Edits to a minibinder against a cyanobacterial helix-turn-helix domain

The target was a helix-turn-helix domain-containing protein from Cyanobacteriota, and the sequence used may represent a single domain of it. Its binding site comprised several helical segments and the loops adjoining them. The binder was a 74-residue miniprotein.

Target sequence: MKIEIAETADELKTLLGKQKTSQKFLRVQALYLLKTGQVKTVTDLSNLLGKHRVTVQNWLKLYKKEGLQGLLQDRHSGGRKSSIPDWAIEELKKKVKEKKEFKTYGEIQQWFKEELGVDASYMAVYELVRYKLKAKVKSRKSRTDR

Starting design: SFEERVLKILEKYEGSKSKIVRLQARIGREMLREMGVSPEMVAKALIPQFAGNAEEAARELRKLYEEDQKEKAQ

Modelled complex:
């Protein structure tokens, strides 16, 4: 995907220092790496950032449509109900396999947002864990109280 | 300090045999040292970057980040 980046490399560098969340930081970093020529394809960019290609594509699409202001706005993402893509479900399964236990569904929700860039609702996370991971959890019958 | 510990991990992985890991680490160090990005932000950004290419580096950095967050919560 070819994209014109209106900001200079120096402007983007300055913006990186001002970001308050890792998600916005990575979005600005994506632009910076493209502007400075350190990567040339969305595939290489996503690999370097440790993000899925689709996530990065969506950032660039938003930037093309609304510029930096749209890309960095804290507004609700605007549209779709939170759904958890299959690749994010696989990452959660890997985390559970490492015996890194989450204490609450909110913790998982935050992990999805901060680590994977997935904006999942509390209910979507609850349903995922109850539905898919319950079938794979060692204590899947622990909720026998009813 | 947390910043110094993050920098040590980055300097270690600037010597990685993986070209992409070296680049990730070098960019991270430059952001920390030259662009005014906080060490917390650098760590949070680099953990997922390392996880796909250098799981050990991601684990080291995550452990350090979690220890730092635990100390600040006291």
């Amino acid at each position: 995907m070819k994209i014109e980046i209106a900001e200079t490399a120096d402007e983007l560098k300055t913006l990186l220092g001002k970001q308050k969340t890792s998600q916005k930081f990575l979005r600005v970093q994506a632009l910076y790496l493209l502007k400075t020529g350190q990567v040339k394809t969305v595939t290489d960019l996503s690999n370097l950032l440790g993000k899925h290609r689709v996530t990065v594509q969506n950032w660039l699409k938003l930037y093309k449509k609304e510029g930096l202001q749209g890309l960095l706005q804290d507004r609700h993402s605007g549209g779709r109900k939170s759904s958890i893509p299959d690749w994010a479900i696989e990452e959660l399964k890997k985390k559970v396999k490492e015996k890194k236990e989450f204490k609450t569904y909110g913790e998982i929700q935050q992990w999805f947002k901060e680590e994977l860039g997935v904006d999942a609702s509390y209910m979507a996370v609850y349903e995922l864990v109850r539905y898919k991971l319950k079938a794979k959890v060692k204590s899947r019958k622990s909720r026998t109280d009813r | 300090s947390f910043e110094e510990r993050v920098l040590k991990i980055l300097e270690k992985y600037e010597g990685s045999k993986s070209k992409i890991v070296r680049l990730q680490a070098r960019i991270g160090r430059e952001m920390l040292r030259e662009m005014g990005v906080s060490p917390e932000m650098v760590a949070k950004a680099l953990i997922p970057q390392f996880a796909g290419n250098a799981e050990e580096a991601a684990r080291e950095l995550r452990k350090l980040y979690e220890e730092d967050q635990k100390e600040k919560a006291q």

All structures were computed, and each effect reported rests on a model's assessment of the predicted interface, not on measurement.

At the outset, the binder's second helix lay against target Asn47 and Leu48 and extended to Phe25, Gln29, Lys13 and Tyr32. A loop and the third helix covered the target from Lys20 to Phe25 and also reached Gln29 and Leu49. Each round edited the best design so far, here called the working design, and was compared with it. Edits always refer to binder residues.

1. Val37Ile lengthened a residue in the loop between the second and third helices, where valine packed against target Phe25. The variant was predicted to bind better and became the working design. Isoleucine kept the Phe25 contact and also reached target Leu16, so its extra carbon probably allowed it to cover more of this hydrophobic patch.

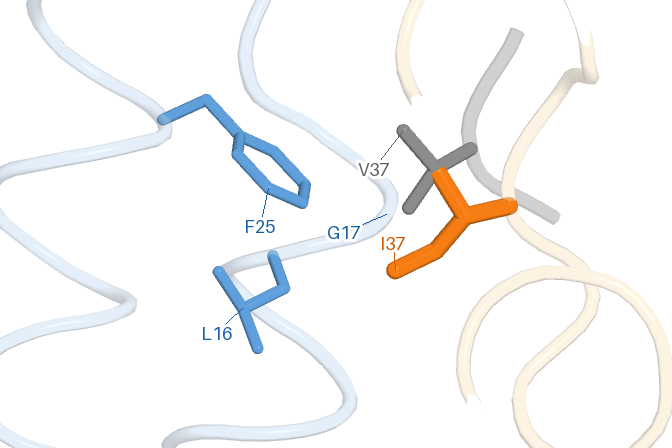
Val37Ile beside target Leu16, Gly17 and Phe25, with the old side chain in gray, the new one in orange and target residues in blue, as in all close-ups. Only one of the repeated predictions is pictured each time, with dashes for its possible hydrogen bonds; the discussion ignores those that don't recur across predictions.

2. Ile20Leu and Lys44Leu were made together. Ile20, in the second helix, rested on target Asn47 and Leu48, while Lys44, in the third, grazed target Lys20 and Ser22. The pair outperformed the working design in silico, and both edits were carried forward. Leu20 kept the same partners, Leu44 only brushed Ser22, and binder Asn53 lost its hydrogen bond to the Asn47 backbone. These contacts did not explain the gain, and neither edit could be credited alone.

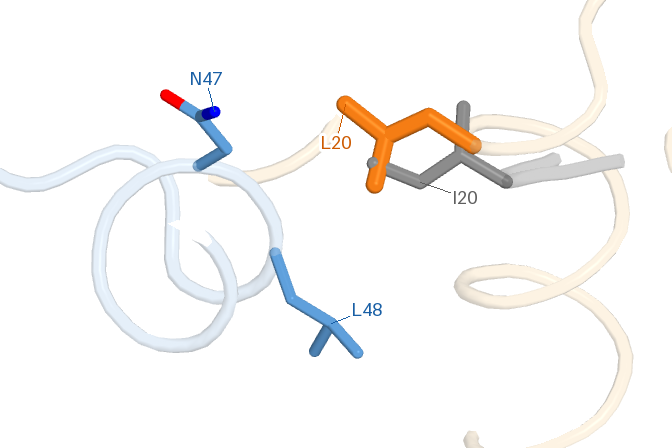
Ile20Leu with target Asn47 and Leu48.

3. Met41Val and Ala45Tyr altered neighbouring turns of the third helix. Met41 lay across target Lys20, Thr21, Ser22 and Phe25, and Ala45 sat against Phe25. The variant ranked far lower and was discarded. The model could not place it on the target with confidence. Valine may have been too short to replace methionine, or tyrosine too large for the space beside Phe25.

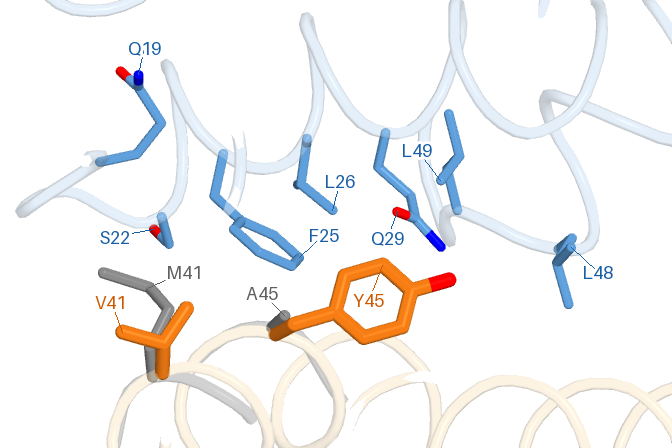
Met41Val and Ala45Tyr near target Ser22, Phe25, Leu26 and Gln29.

4. Leu20Tyr and Gln24Tyr put two aromatic rings on the second helix. Leu20 had packed against target Asn47 and Leu48, while Gln24 had hydrogen-bonded to the backbone of both and leaned on Leu48. Predicted binding was much worse, and neither edit was kept. No reliable binding arrangement emerged. Crowding by the rings and disruption of the glutamine's hydrogen bonds were both plausible causes.

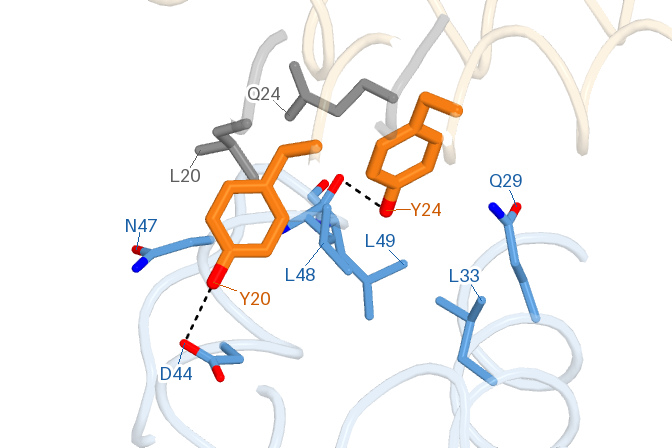
Leu20Tyr and Gln24Tyr near target Asn47, Leu48 and Leu49.

5. Leu20His changed only the leucine resting on target Asn47 and Leu48. It underperformed in silico by a wide margin and was dropped. Histidine touched the same two residues, although binder Ile37, across the interface, lost target Leu16. A flat, polar ring probably matched the surface of Leu48 less well than an aliphatic side chain did.

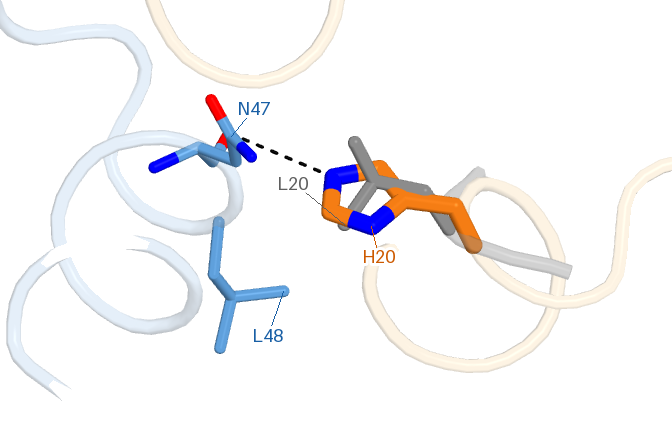
Leu20His against target Asn47 and Leu48.

6. Glu30Gln and Ile37Arg affected the second helix and the following loop. Glu30 had only marginal contact with target Gln38, whereas Ile37 packed against Leu16 and Phe25. The variant ranked far below the working design and was set aside. Its position on the target was uncertain. A charged arginine on the hydrophobic patch was the likelier cause, although it was not tested separately.

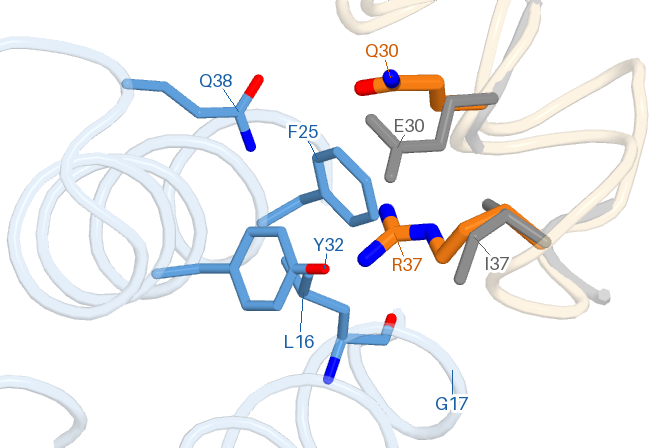
Glu30Gln and Ile37Arg, laid onto the earlier design's pose, with target Leu16, Phe25, Tyr32 and Gln38.

7. Val42Ile enlarged a third-helix residue that had no consistent contact with the target. The design ranked about the same, so valine stayed. Isoleucine did not engage the target either, and although binder Met31 gained a contact with target Gln29, this brought no evident benefit.

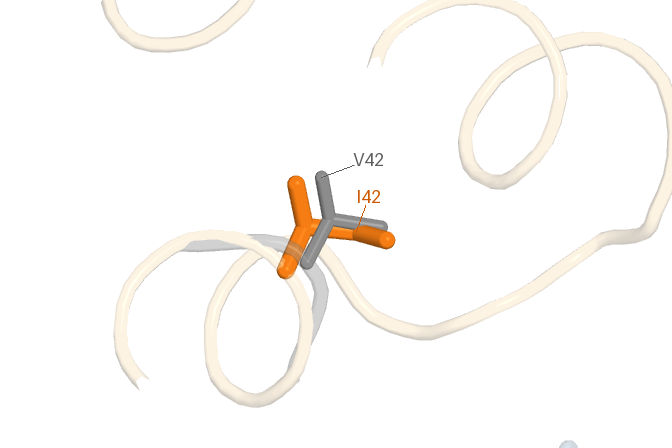
Val42Ile, with no target residue close enough to be drawn.

8. Arg26Pro and Ala45Asn replaced a second-helix arginine that skimmed target Gln38 and the alanine against Phe25. This variant was predicted to bind far worse and was not retained. It could not be positioned confidently. Proline may have disturbed the helix, since it lacks a backbone amide hydrogen, and asparagine would have brought a larger, polar group up to the phenyl ring.

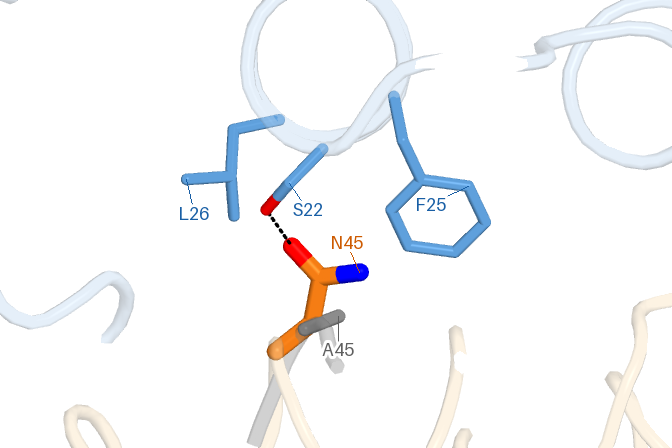
Ala45Asn near target Ser22, Phe25 and Leu26.

9. Ala45Arg, made alone, exchanged the methyl group against target Phe25 for a long, charged side chain. The design ranked much lower, and alanine remained. Arginine packed against Ser22 and Phe25, but the whole binder shifted. Binder Glu30 gained a salt bridge to target Lys13, and Leu23 and Ile37 reached target Gln38 and Gly17, respectively. Meanwhile, binder Met35, Ile37 and Met41 lost target Tyr32, Leu16 and Thr21, in that order. Position 45 apparently had too little room, and the new contacts did not compensate for the displacement.

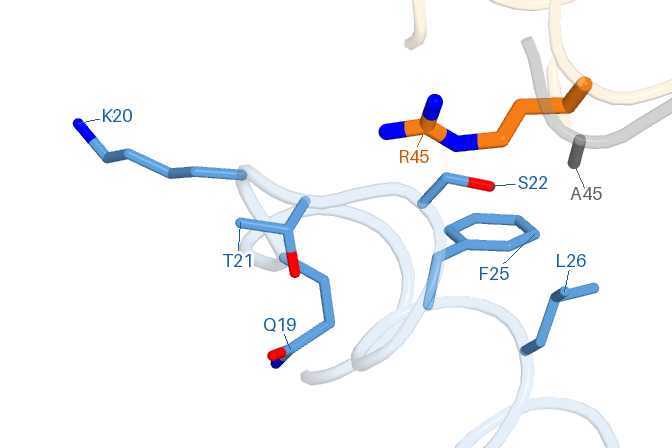
Ala45Arg with target Thr21, Ser22, Phe25 and Leu26.

10. Pro48Glu replaced a third-helix proline that lay just within reach of target Leu26, Leu49 and Gly50. The variant ranked higher and became the new working design. Glutamate formed a salt bridge with target Lys51, hydrogen-bonded to Ser22 and packed against Leu26, which binder Gln49 now also touched. The side chain seemed well matched to this spot, with methylene groups for the leucine and a carboxylate for the polar partners. Removing proline may also have made the helix more regular.

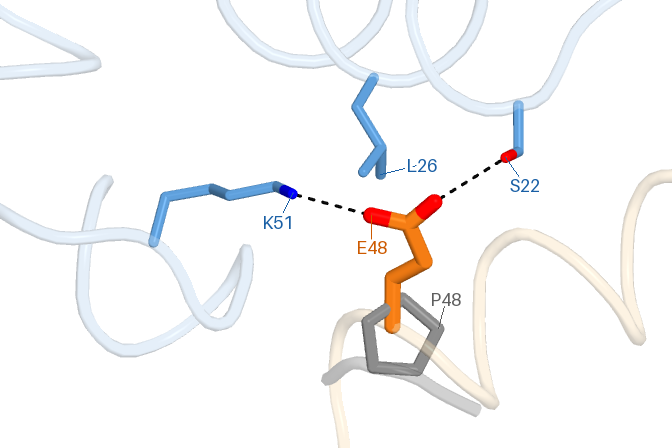
Pro48Glu with target Ser22, Leu26 and Lys51.

11. Lys19Arg, in the second helix, was combined with Asn53Thr, in the loop after the third. Neither original residue had a steady target contact at this stage. Predicted binding was essentially unchanged, and the edits were not adopted. Arg19 stayed clear of the target, Thr53 brushed Asn47, and binder Gln24 lost its hydrogen bond to the Asn47 backbone. Both edited positions appeared to be peripheral.

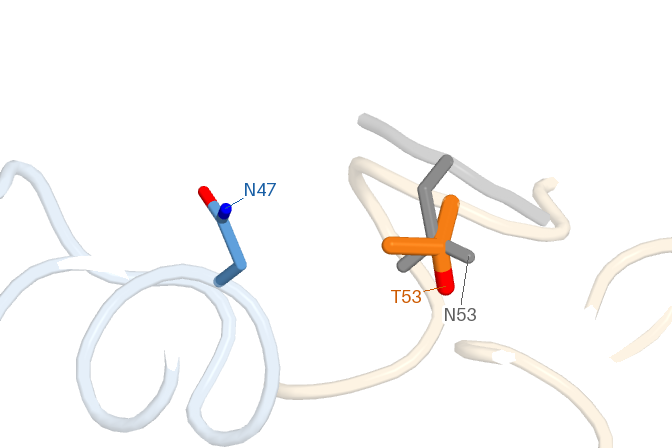
Asn53Thr beside target Asn47.

12. Ala45Pro introduced a cyclic residue where alanine met target Phe25. It underperformed heavily in silico and was rejected. Proline packed against Phe25 and Leu26, but binder Met41 lost target Ser22, and binder Glu48 lost both its hydrogen bond to Ser22 and its contact with Leu26. The ring probably distorted or displaced the third helix, disturbing residues one turn away on either side.

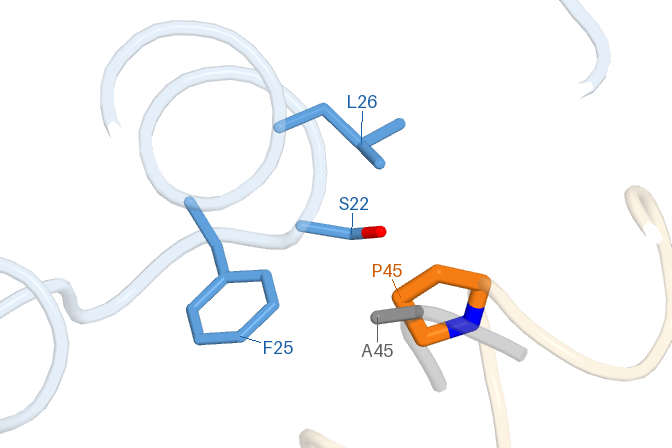
Ala45Pro with target Ser22, Phe25 and Leu26.

13. Lys19Arg was next made alone, at a position with no lasting target contact. The variant ranked level with the working design, which was kept. Arginine also failed to engage the target, as might be expected of a like-charged exchange outside the interface.

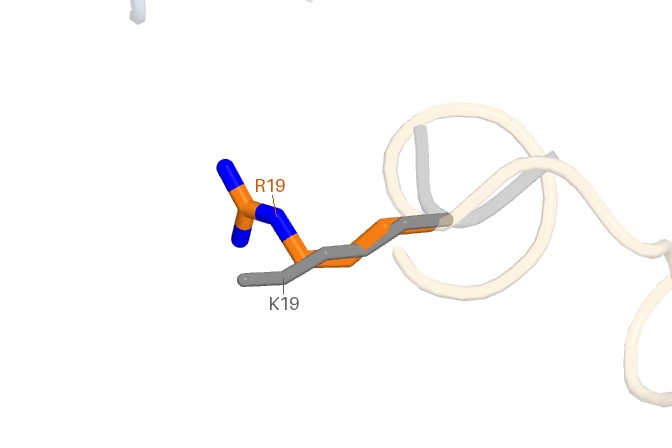
Lys19Arg, with no target residue near enough to be shown.

14. Ile27Val shortened a second-helix residue that packed against target Leu48. Performance in silico was about equal, and isoleucine was retained. Valine packed against target Leu33 instead, so one hydrophobic contact may simply have substituted for another.

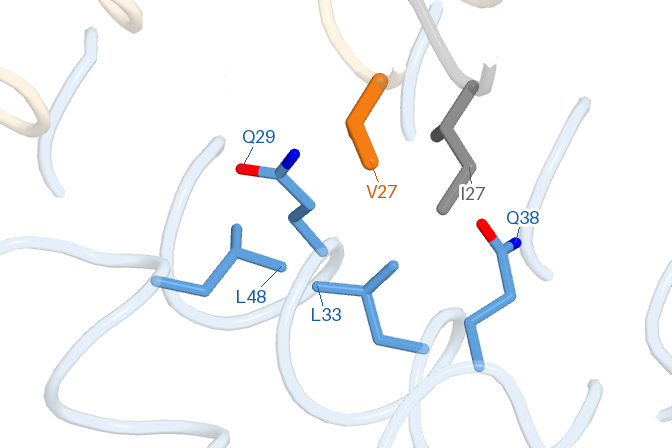
Ile27Val among target Gln29, Leu33, Gln38 and Leu48.

15. Leu20Ala and Gln24Tyr changed the leucine on target Asn47 and Leu48 and the glutamine hydrogen-bonded to their backbone. The pair was predicted to bind much worse and was abandoned. Ala20 made no stable target contact. Tyr24 still packed against Leu48 and bonded to the Asn47 backbone but lacked the bond to Leu48, and binder Met41 lost target Ser22. Either the lost packing or the lost hydrogen bond could have been responsible. Tyr24 was common to this round and round 4, but was never tested alone.

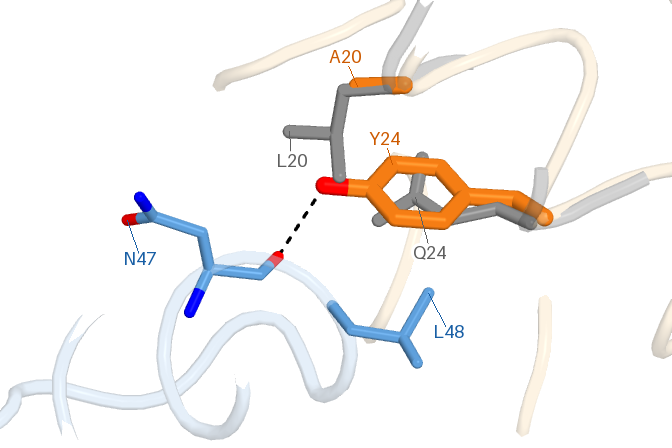
Leu20Ala and Gln24Tyr with target Asn47 and Leu48.

16. Met31Asp placed a short, acidic residue where a second-helix methionine packed against target Phe25. The variant ranked far lower and was not pursued. Aspartate hydrogen-bonded to target Gln29 but no longer packed against Phe25. One polar bond probably could not repay the loss of hydrophobic cover and the cost of partly burying a charge.

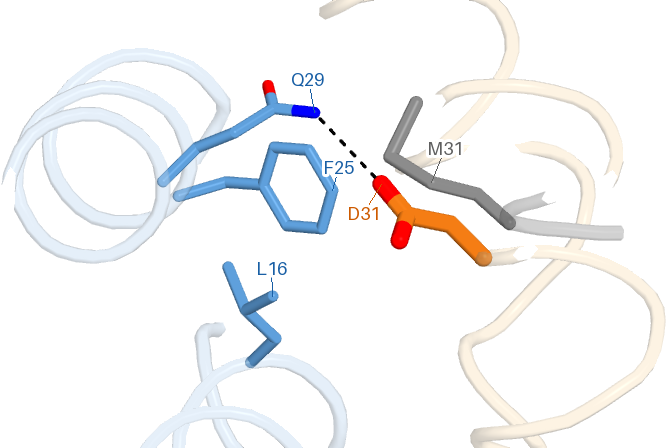
Met31Asp near target Leu16, Phe25 and Gln29.

17. Glu48Asp and Gln49Glu were chemically modest changes to the third helix. Glu48 engaged target Ser22, Leu26 and Lys51, while Gln49 packed against Leu26 and Leu49 and hydrogen-bonded to Gln29. The variant underperformed severely in silico, and both edits were discarded. The model found no dependable placement for it. Aspartate may have been too short to reach the partners of Glu48, while glutamate at position 49 would have removed a hydrogen-bond donor and set a charge between leucines.

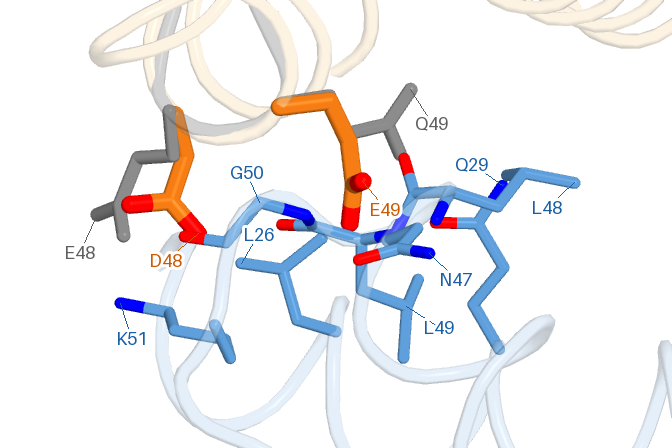
Glu48Asp and Gln49Glu, laid onto the earlier design's pose, with target Leu26, Gln29, Leu49 and Lys51.

18. Lys19Arg was paired with Met41Ile. Lys19 had no steady partner, whereas Met41 spanned target Lys20, Thr21, Ser22 and Phe25. The design was predicted to bind worse and was not kept. Arg19 remained out of contact, Ile41 kept three partners but lost Ser22, and binder Ala45 gained target Leu26. Because Lys19Arg alone had been neutral, the decline pointed to Met41Ile. A shorter, β-branched side chain presumably followed this surface less well than flexible methionine.

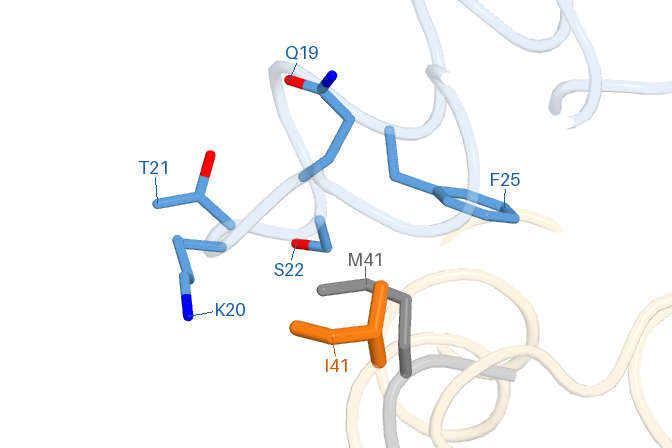
Met41Ile with target Lys20, Thr21, Ser22 and Phe25.

19. Ile27Val was combined with Gly52Arg. Ile27 rested on target Leu48, and Gly52, in the loop after the third helix, had no consistent target contact. The ranking scarcely moved, and the working design stood. Val27 only grazed target Gln29, Leu33, Gln38 and Leu48, while Arg52 hydrogen-bonded to the Lys51 backbone. Either both changes mattered little or their effects cancelled.

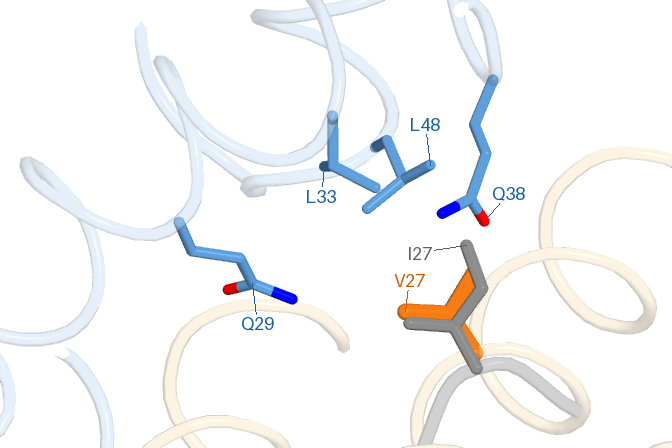
Ile27Val near target Gln29, Leu33, Gln38 and Leu48.

The best design overall was the one from round 10, carrying Ile20Leu, Val37Ile, Lys44Leu and Pro48Glu. It ranked far higher than the starting design, and its interface was predicted with confidence.

Final design: SFEERVLKILEKYEGSKSKLVRLQARIGREMLREMGISPEMVALALIEQFAGNAEEAARELRKLYEEDQKEKAQ

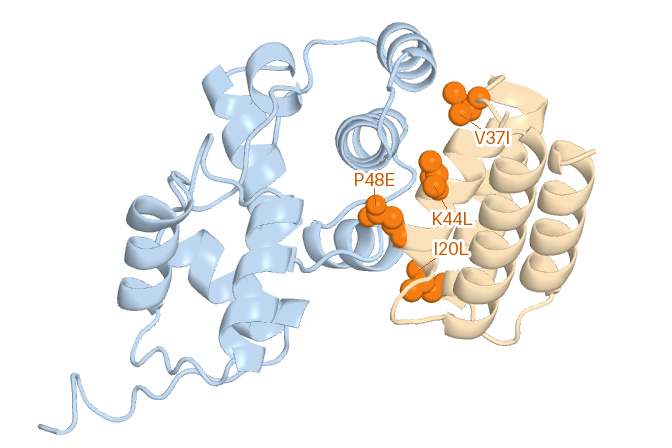
The final complex, with the target in pale blue, the binder in pale orange and side chains that differ from the start as orange spheres.

The predictions favored hydrophobic cover around target Phe25, supplied by binder Met31, Ile37, Met41 and Ala45, with Ile37 extending to target Leu16 and Met35 to target Lys13 and Tyr32. Position 37 did better with isoleucine than valine, position 41 appeared to need a long, flexible side chain, and position 45 was best left as alanine. Around target Leu48, the favored arrangement was aliphatic packing from binder Leu20, Leu23 and Ile27, with Gln24 bonded to the backbone of target Asn47 and Leu48. On the third helix, it was a glutamate at position 48 reaching target Ser22, Leu26 and Lys51, beside Gln49 bonded to target Gln29.

The predictions disfavored histidine at position 20, aspartate at 31, arginine or proline at 45 and, by inference, isoleucine at 41. Tyrosine at 24, arginine at 37 and the Glu48Asp and Gln49Glu exchanges were suspect, although they were seen only in paired edits. The substitutions tried at positions 19, 27, 42, 52 and 53 made little difference. Overall, the model preferred polar contacts that were added with the hydrophobic packing intact, and penalized those gained at the expense of the fit around target Phe25.